A minibinder on the helical face of an archaeal bacterioferritin

The binder covered a stretch of helices and neighbouring loops on bacterioferritin, an iron-storage protein, here from Archaea. On this surface, patches of tyrosine, isoleucine and leucine lay among arginines and acidic side chains. All structures and binding outcomes described here came from computation, and none was measured.

Target sequence: MNEQDMEILNILKEAISIEIYGREYYSIFSDLIEDENAKLLFKGLSRDEGEHRQLLEKQFLKITGKSFDISTVDEVNREKARRIFPESLEPLNVQETRDILKLGIRTEERSIELYSKSADRTDNKSSKDLFARLVLFETEHKKTLEDALYYLDQEGSWYGYSPPTIEG

Starting binder, 73 residues: ESMREIVRTLVDAGADIFQVRAAASDAAEDGDDDSPVLAPLSSSARRQLISFLRSEGPAELWKIVQEVRREQQ

Folding the sequences together gives this model.
């Protein structure tokens, strides 16, 4: 395995850590929020982060021939995730849906920046394509959060915003 | 055993709590509680953690984690 292969493995470990933290962070936001529309929005974002993790784990398998092992994620990888999803008391101190939405927007901005840099750091075409797709996914997350914030700012109402629901 | 004691065990072991919670959440969904990040906990403690997440949710666990971390500062 050459130096480029080792770099992509580190990039993938970073990304997987980010998705693990993001899934849990958004599930905390969903649990804290009382507004049902915002709660459903963050549940959807949390689920999406779990799906992003699966895509990254599939890419890891494709490159290495081995299933991803979470125990190989070291403190450096985890610290990068914590820079996007700080372990501060902010989620516990936020009583306003507006402030949680703003925090979500900031975390999406940080994720977009990291995934853009990850795409630039590798020459592996399928990995570049995956990171470009993740940038697109996180950009849609940011837009969704921005739209929700806009609706909330319009006289404090959601203007008919309805998060996706499951049809049986 | 109290959830605070379970969290203290994890913190003392140097566990990454977001990874632990992710593993416990995955175990609650698919039944796989053998994740290495849960290794510091006895089988009984793992079941209590999983049950707690189902009944109280992730924000309540996160509050307990923050309290335990403050105690160690």
């Amino acid at each position: 395995m050459n130096e480029q292969d080792m770099e992509i493995l580190n990039i993938l470990k970073e990304a997987i850590s980010i998705e693990i933290y993001g899934r849990e962070y958004y599930s905390i936001f969903s649990d804290l929020i009382e507004d049902e529309n915002a709660k459903l929005l963050f549940k959807g974002l949390s689920r999406d982060e779990g799906e992003h993790r699966q895509l990254l784990e599939k890419q890891f398998l494709k490159i290495t021939g081995k299933s991803f092992d979470i125990s190989t994620v070291d403190e450096v990888n985890r610290e990068k995730a914590r820079r996007i999803f700080p372990e501060s008391l902010e989620p516990l101190n936020v009583q306003e849906t507006r402030d949680i939405l703003k925090l979500g927007i900031r975390t999406e901005e940080r994720s977009i920046e990291l995934y853009s840099k990850s795409a630039d750091r590798t020459d592996n075409k399928s990995s570049k394509d995956l990171f470009a797709r993740l940038v697109l996914f996180e950009t849609e997350h940011k837009k969704t959060l921005e739209d929700a914030l806009y609706y909330l700012d319009q006289e404090g109402s959601w203007y008919g915003y309805s998060p996706p629901t499951i049809e049986g | 055993e109290s959830m605070r004691e379970i969290v203290r065990t994890l913190v003392d072991a140097g566990a990454d709590i977001f990874q632990v919670r992710a593993a416990a959440s995955d175990a609650a969904e698919d039944g796989d509680d053998d994740s290495p990040v849960l290794a510091p906990l006895s089988s009984s403690a793992r079941r209590q953690l999983i049950s707690f997440l189902r009944s109280e949710g992730p924000a309540e666990l996160w509050k307990i984690v923050q309290e335990v971390r403050r105690e160690q500062q």

The binder met the target mainly through its second and fourth helices. Each design was built from the incumbent, the best design so far, and compared with it. Swaps always refer to binder residues.

The first design combined L53→Y, P58→S and W62→Y. L53 had no steady contact, P58 lay against target S27, I28 and D31, and W62 against target I28, L89, P91 and L92. The result was a predicted loss. No reliable pose emerged, leaving the cause open.

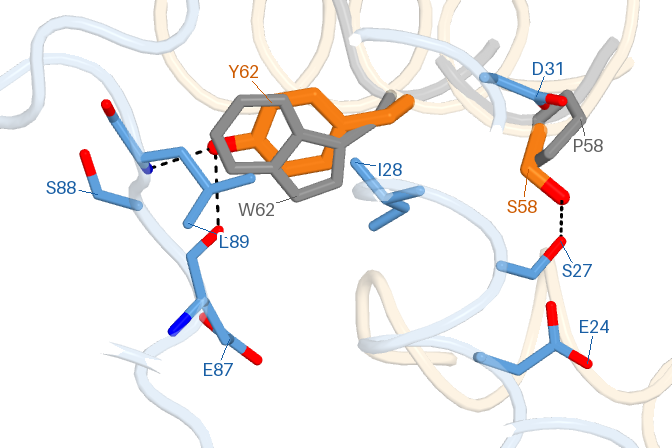
W62→Y and P58→S near target S27, I28, D31 and L89, with old side chains gray, new ones orange and target residues blue. The close-ups each come from a single predicted structure, whose polar contacts are dashed; some don't hold up in repeat predictions, and the text doesn't count them.

Next came Q19→M, A22→Y and E29→Y. Q19 had touched target I70 and A22 target E24, while E29 had no lasting partner. The set was predicted to be harmful, and the binder could not be placed with confidence. Tyrosine may have been too bulky for the alanine's place.

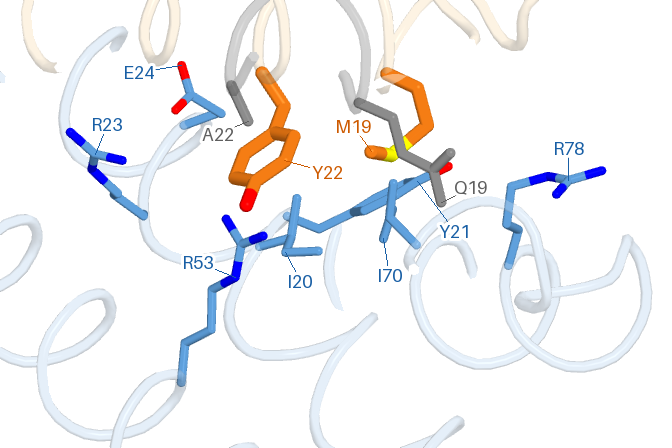
A22→Y and Q19→M, laid onto the incumbent's pose, near target R23, E24 and I70.

Another design joined R21→L to L53→Y and W62→Y. R21 had formed a salt bridge with target E24, L53 stood free, and W62 covered the hydrophobic patch around target I28. This was a large predicted gain, and the design became the incumbent. L21 lay against target E24, which Y53 only grazed. Y62 kept target I28 and L89 and hydrogen-bonded to the backbone of target E87. Only position 21 and the retained P58 separated this design from the first, suggesting that one or both mattered. An exposed salt bridge can be worth little, because water competes for both charges.

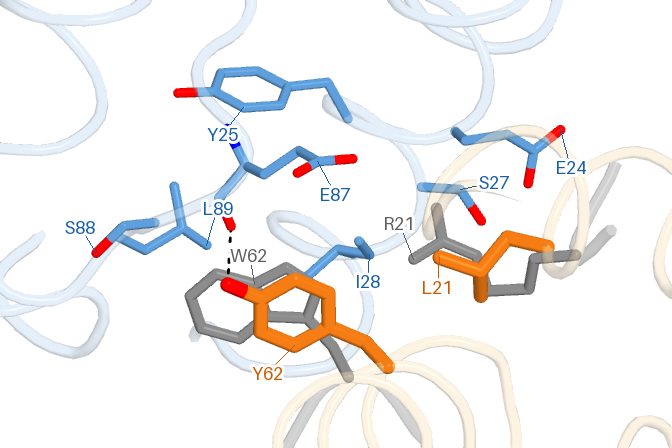
W62→Y and R21→L near target E24, I28, E87 and L89.

D16→N, D26→E and K63→F followed. D16 had hydrogen-bonded to target Y21 and paired with target R78 and R82, D26 had paired with target R23 and R53, and K63 now had no steady contact. A large predicted loss resulted, with no dependable pose. Asparagine lacks the charge that suited the arginines, and the longer glutamate may have fitted its partners poorly.

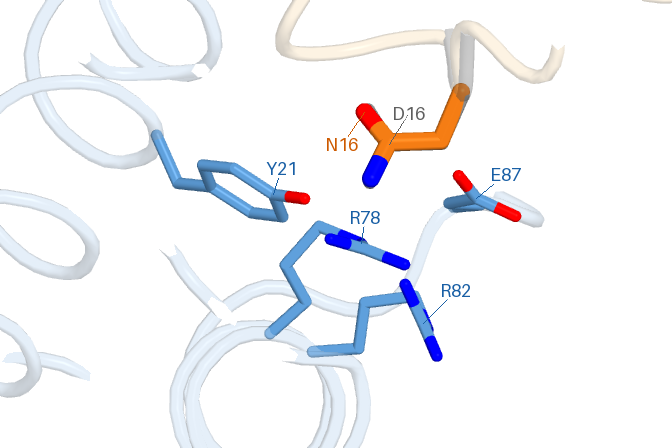
D16→N, laid onto the incumbent's pose, near target Y21, R78, R82 and E87.

The next design carried I17→P, Q19→L, P58→S and Q66→L. I17 had touched target E87 and hydrogen-bonded to it through the backbone, and P58 had rested on target S27 and D31. Q19 only brushed target I70 and R78, as Q66 did target E87 and S88. Together the swaps were predicted to be helpful, and all four entered the new incumbent. P17 stayed against target E87, L19 met target I70, and L66 met target S88 and L89. S58 hydrogen-bonded to target S27 and, through its backbone, to target D31. The leucines probably covered hydrophobic surface better than the glutamines had, though no swap could be credited alone.

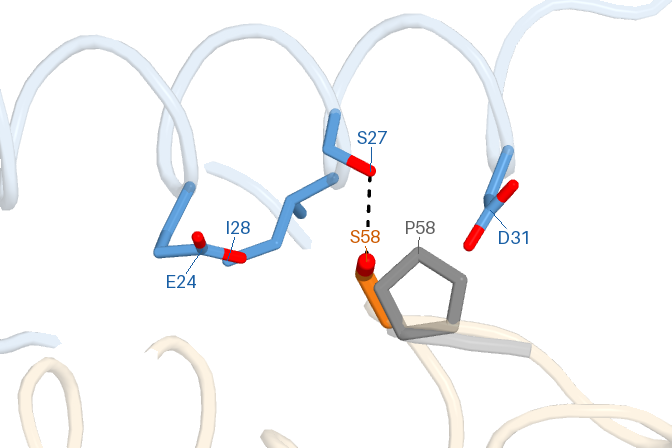
P58→S near target E24, S27, I28 and D31.

L21→M, S25→A, P36→A and K63→L were then tried together. In the new incumbent, L21 lay on target E24 and I28, S25 skimmed target R23 and E24, P36 touched target I70 and S71, and K63 reached target L92. The combination was predicted to be very harmful and gave no trustworthy pose. Replacing proline may have loosened its loop.

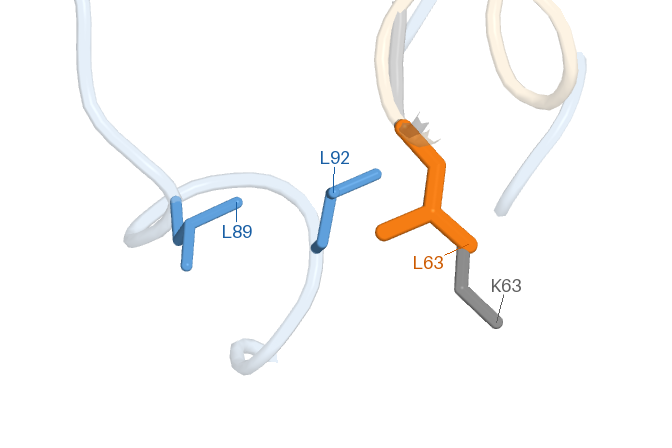
K63→L, laid onto the incumbent's pose, near target L89 and L92.

Another design made F18→A, L21→A, D26→E and A59→G. F18 had nestled among target Y21, E24, Y25 and E87, L21 lay on target E24 and I28, and D26 held its arginine pair. A59 touched target L32 and made a backbone hydrogen bond to target D31. The predicted loss was large, and the pose uncertain. Three swaps removed nonpolar bulk, probably leaving gaps, and glycine also tends to weaken helices.

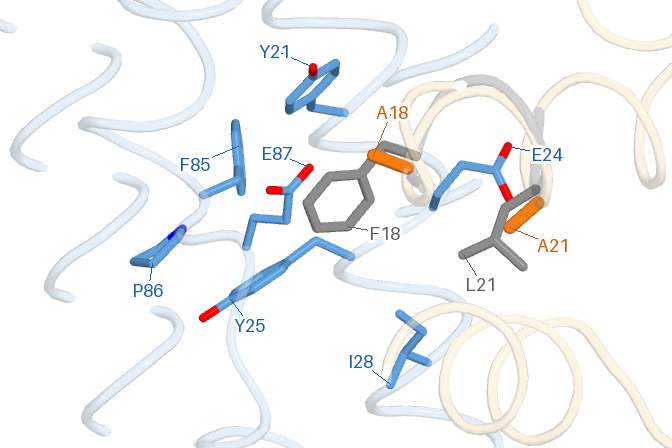
F18→A and L21→A, laid onto the incumbent's pose, near target Y21, E24, Y25 and I28.

Y53→T, S58→N and K63→A came next. Y53 had grazed target E24 and S27, S58 was bonded to target S27 and D31, and K63 leaned on target L92. These swaps were predicted to be strongly harmful. N58 kept the hydrogen bonds and added one to target E24, but left target I28. T53 had no steady contact, A63 scarcely reached target L92, and P36 lost target I70. The extra hydrogen bond apparently could not make up for the thinner packing.

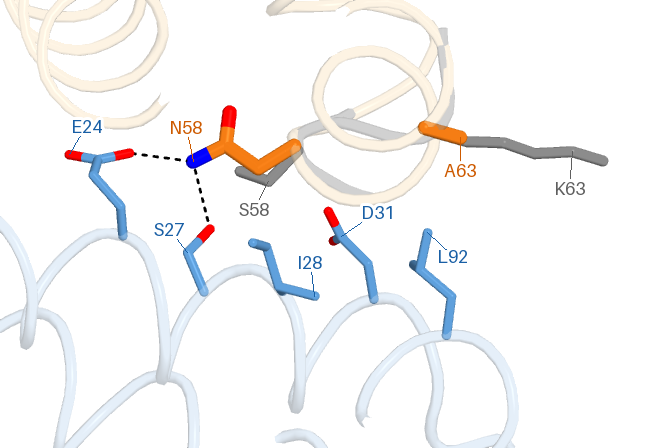
S58→N and K63→A near target E24, S27, D31 and L92.

The following design combined L19→F, P36→D, A59→S and Y62→L. L19 and P36 had shared target I70, and A59 sat against target D31 and L32. Y62 touched target I28, S88 and L92, with a hydrogen bond to the S88 backbone. The outcome was a large predicted loss. The binder shifted, bringing L62 to target L103 and S59 just within reach of target I84. F19 and D36 found no steady partners, and D16 lost its salt bridge to target R78. Disturbing both ends of the interface probably left too little to hold the pose.

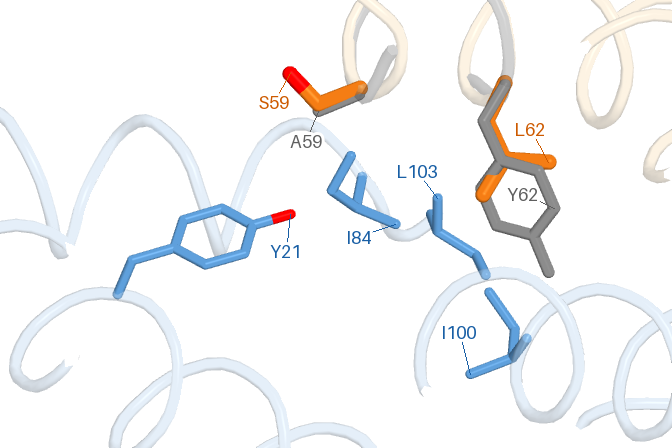
Y62→L and A59→S, with the old binder laid onto the new pose, near target I84 and L103.

D16→E, D26→S, Y62→R and R69→E formed another design. The aspartates had engaged the target's arginines, Y62 lay between target I28 and L92, and R69 formed a salt bridge with target E87. Again the predicted loss was large, with no settled pose. Likely costs included a charge in the hydrophobic patch, lost salt bridges, and repulsion between E69 and target E87.

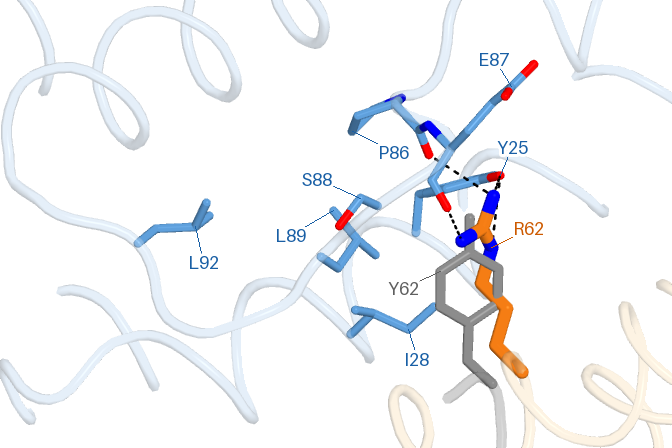
Y62→R near target I28, S88, L89 and L92.

Then came L21→E, A22→N, A59→L and K63→F. L21 and A22 had both touched target E24, and the A22 backbone hydrogen-bonded to target R23. A59 met target D31 and L32, and K63 met target L92. The set was predicted to be very harmful, and its placement was unreliable. E21 would have faced the like charge of target E24, and both alanine sites may have been crowded.

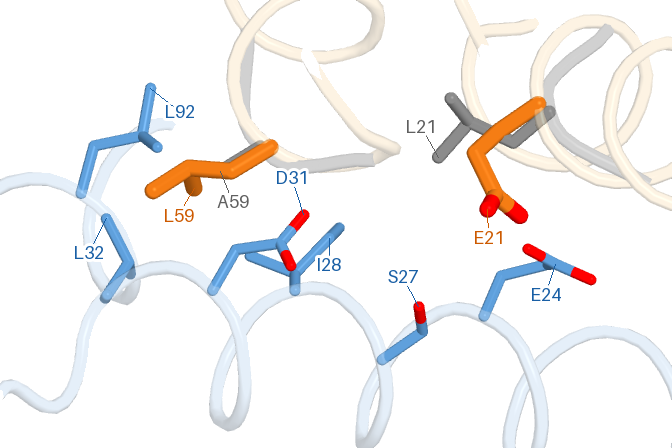
A59→L and L21→E, laid onto the incumbent's pose, near target E24, I28, D31 and L32.

A further design made A13→S, L19→F, L21→A and A22→S. A13 had no regular partner, L19 touched target I70, and L21 and A22 lay against target E24. It brought a large predicted loss and no credible pose. Alanine probably could not reach target I28 as L21 had, although the other swaps may have contributed.

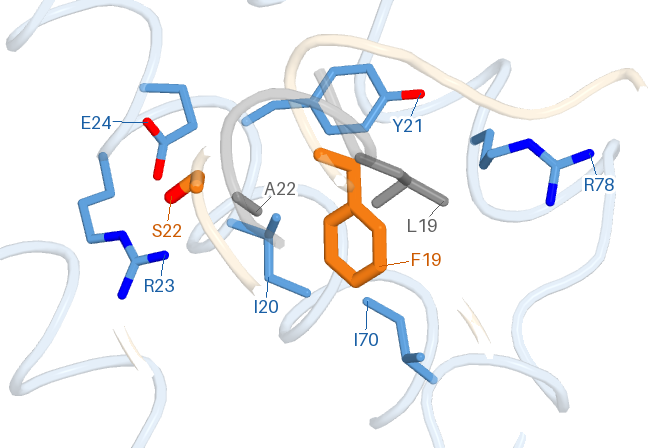
A22→S and L19→F, laid onto the incumbent's pose, near target R23, E24 and I70.

L19→A, Y53→F, G57→L and A59→Y were tested next. L19 had covered target I70, Y53 brushed target E24 and S27, G57 brushed target D31, and A59 sat close against target D31 and L32. The swaps were predicted to be highly harmful, leaving the pose in doubt. Bulk at 57 and 59 may have kept the fourth helix from approaching the target.

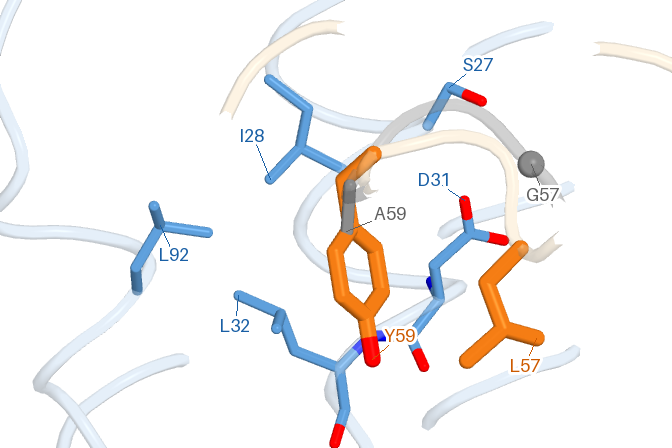
A59→Y and G57→L, laid onto the incumbent's pose, near target S27, D31 and L32.

Another design joined D16→W, A22→D and S58→N. D16 had bridged target R78 and R82, A22 touched target E24, and S58 bonded to target S27 and D31. A large predicted loss followed, without a convincing pose. Plausibly, the design had removed an acid from the arginines and put one beside a glutamate.

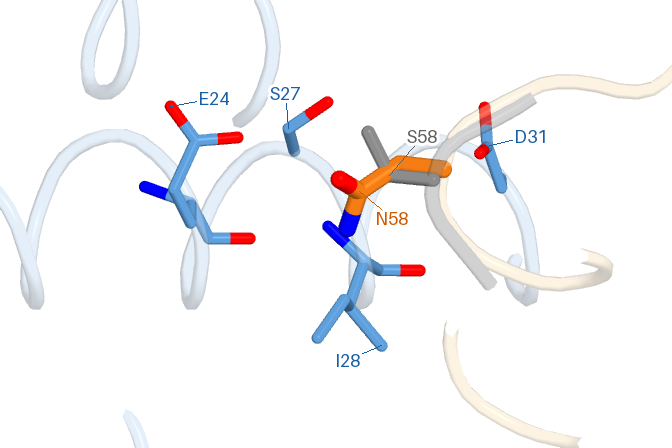
S58→N, laid onto the incumbent's pose, near target E24, S27, I28 and D31.

S25→N, D26→S and Y62→I were also combined. S25 had skimmed target R23 and E24, D26 paired with target R23 and R53, and Y62 spanned target I28, S88 and L92. This design was predicted to be harmful. N25 hydrogen-bonded to target R23 and E24, and binder D30 gained a salt bridge to R23. However, S26 hardly reached the target arginines and I62 kept only target I28, which apparently outweighed the new bonds.

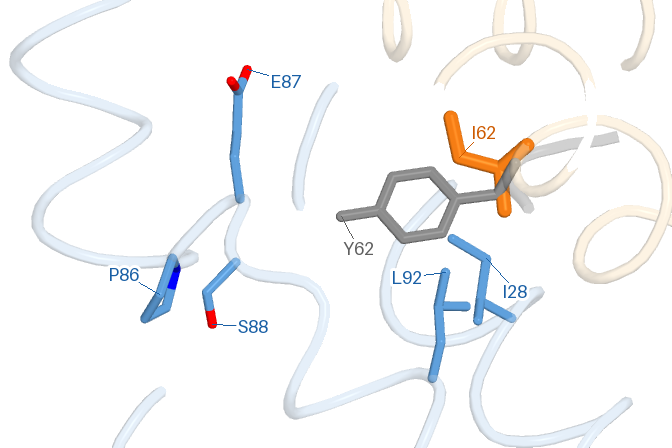
Y62→I near target I28, S88 and L92.

The best design overall carried I17→P, Q19→L, R21→L, L53→Y, P58→S, W62→Y and Q66→L. It was a large predicted gain over the start, with a confidently modelled interface.

Final binder: ESMREIVRTLVDAGADPFLVLAAASDAAEDGDDDSPVLAPLSSSARRQLISFYRSEGSAELYKIVLEVRREQQ

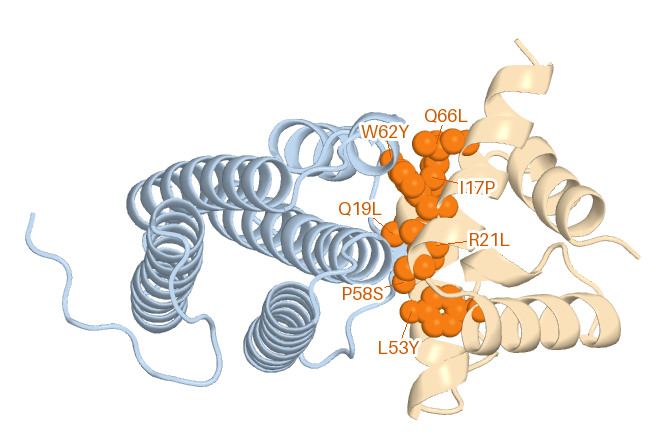
The final complex, with the target pale blue, the binder pale orange and side chains that differ from the start as orange spheres.

Because swaps always came in groups, preferences at single positions remained inferences. The predictions favored aspartates at binder positions 16 and 26, facing the target's arginine pairs, and arginine at 69 opposite target E87. Packing came from F18 against target Y21 and Y25, from P36, and from leucines at 19, 21 and 66 against target I70, I28 and L89. At 62 they favored tyrosine, which could both cover the patch around target I28 and bond to the loop backbone. Close approaches suited small residues, with alanine at 22 and 59 and serine at 58. The predictions disfavored bulk at those sites, acids beside target E24 or E87 other than the well-paired D16, and trading packing for extra surface hydrogen bonds.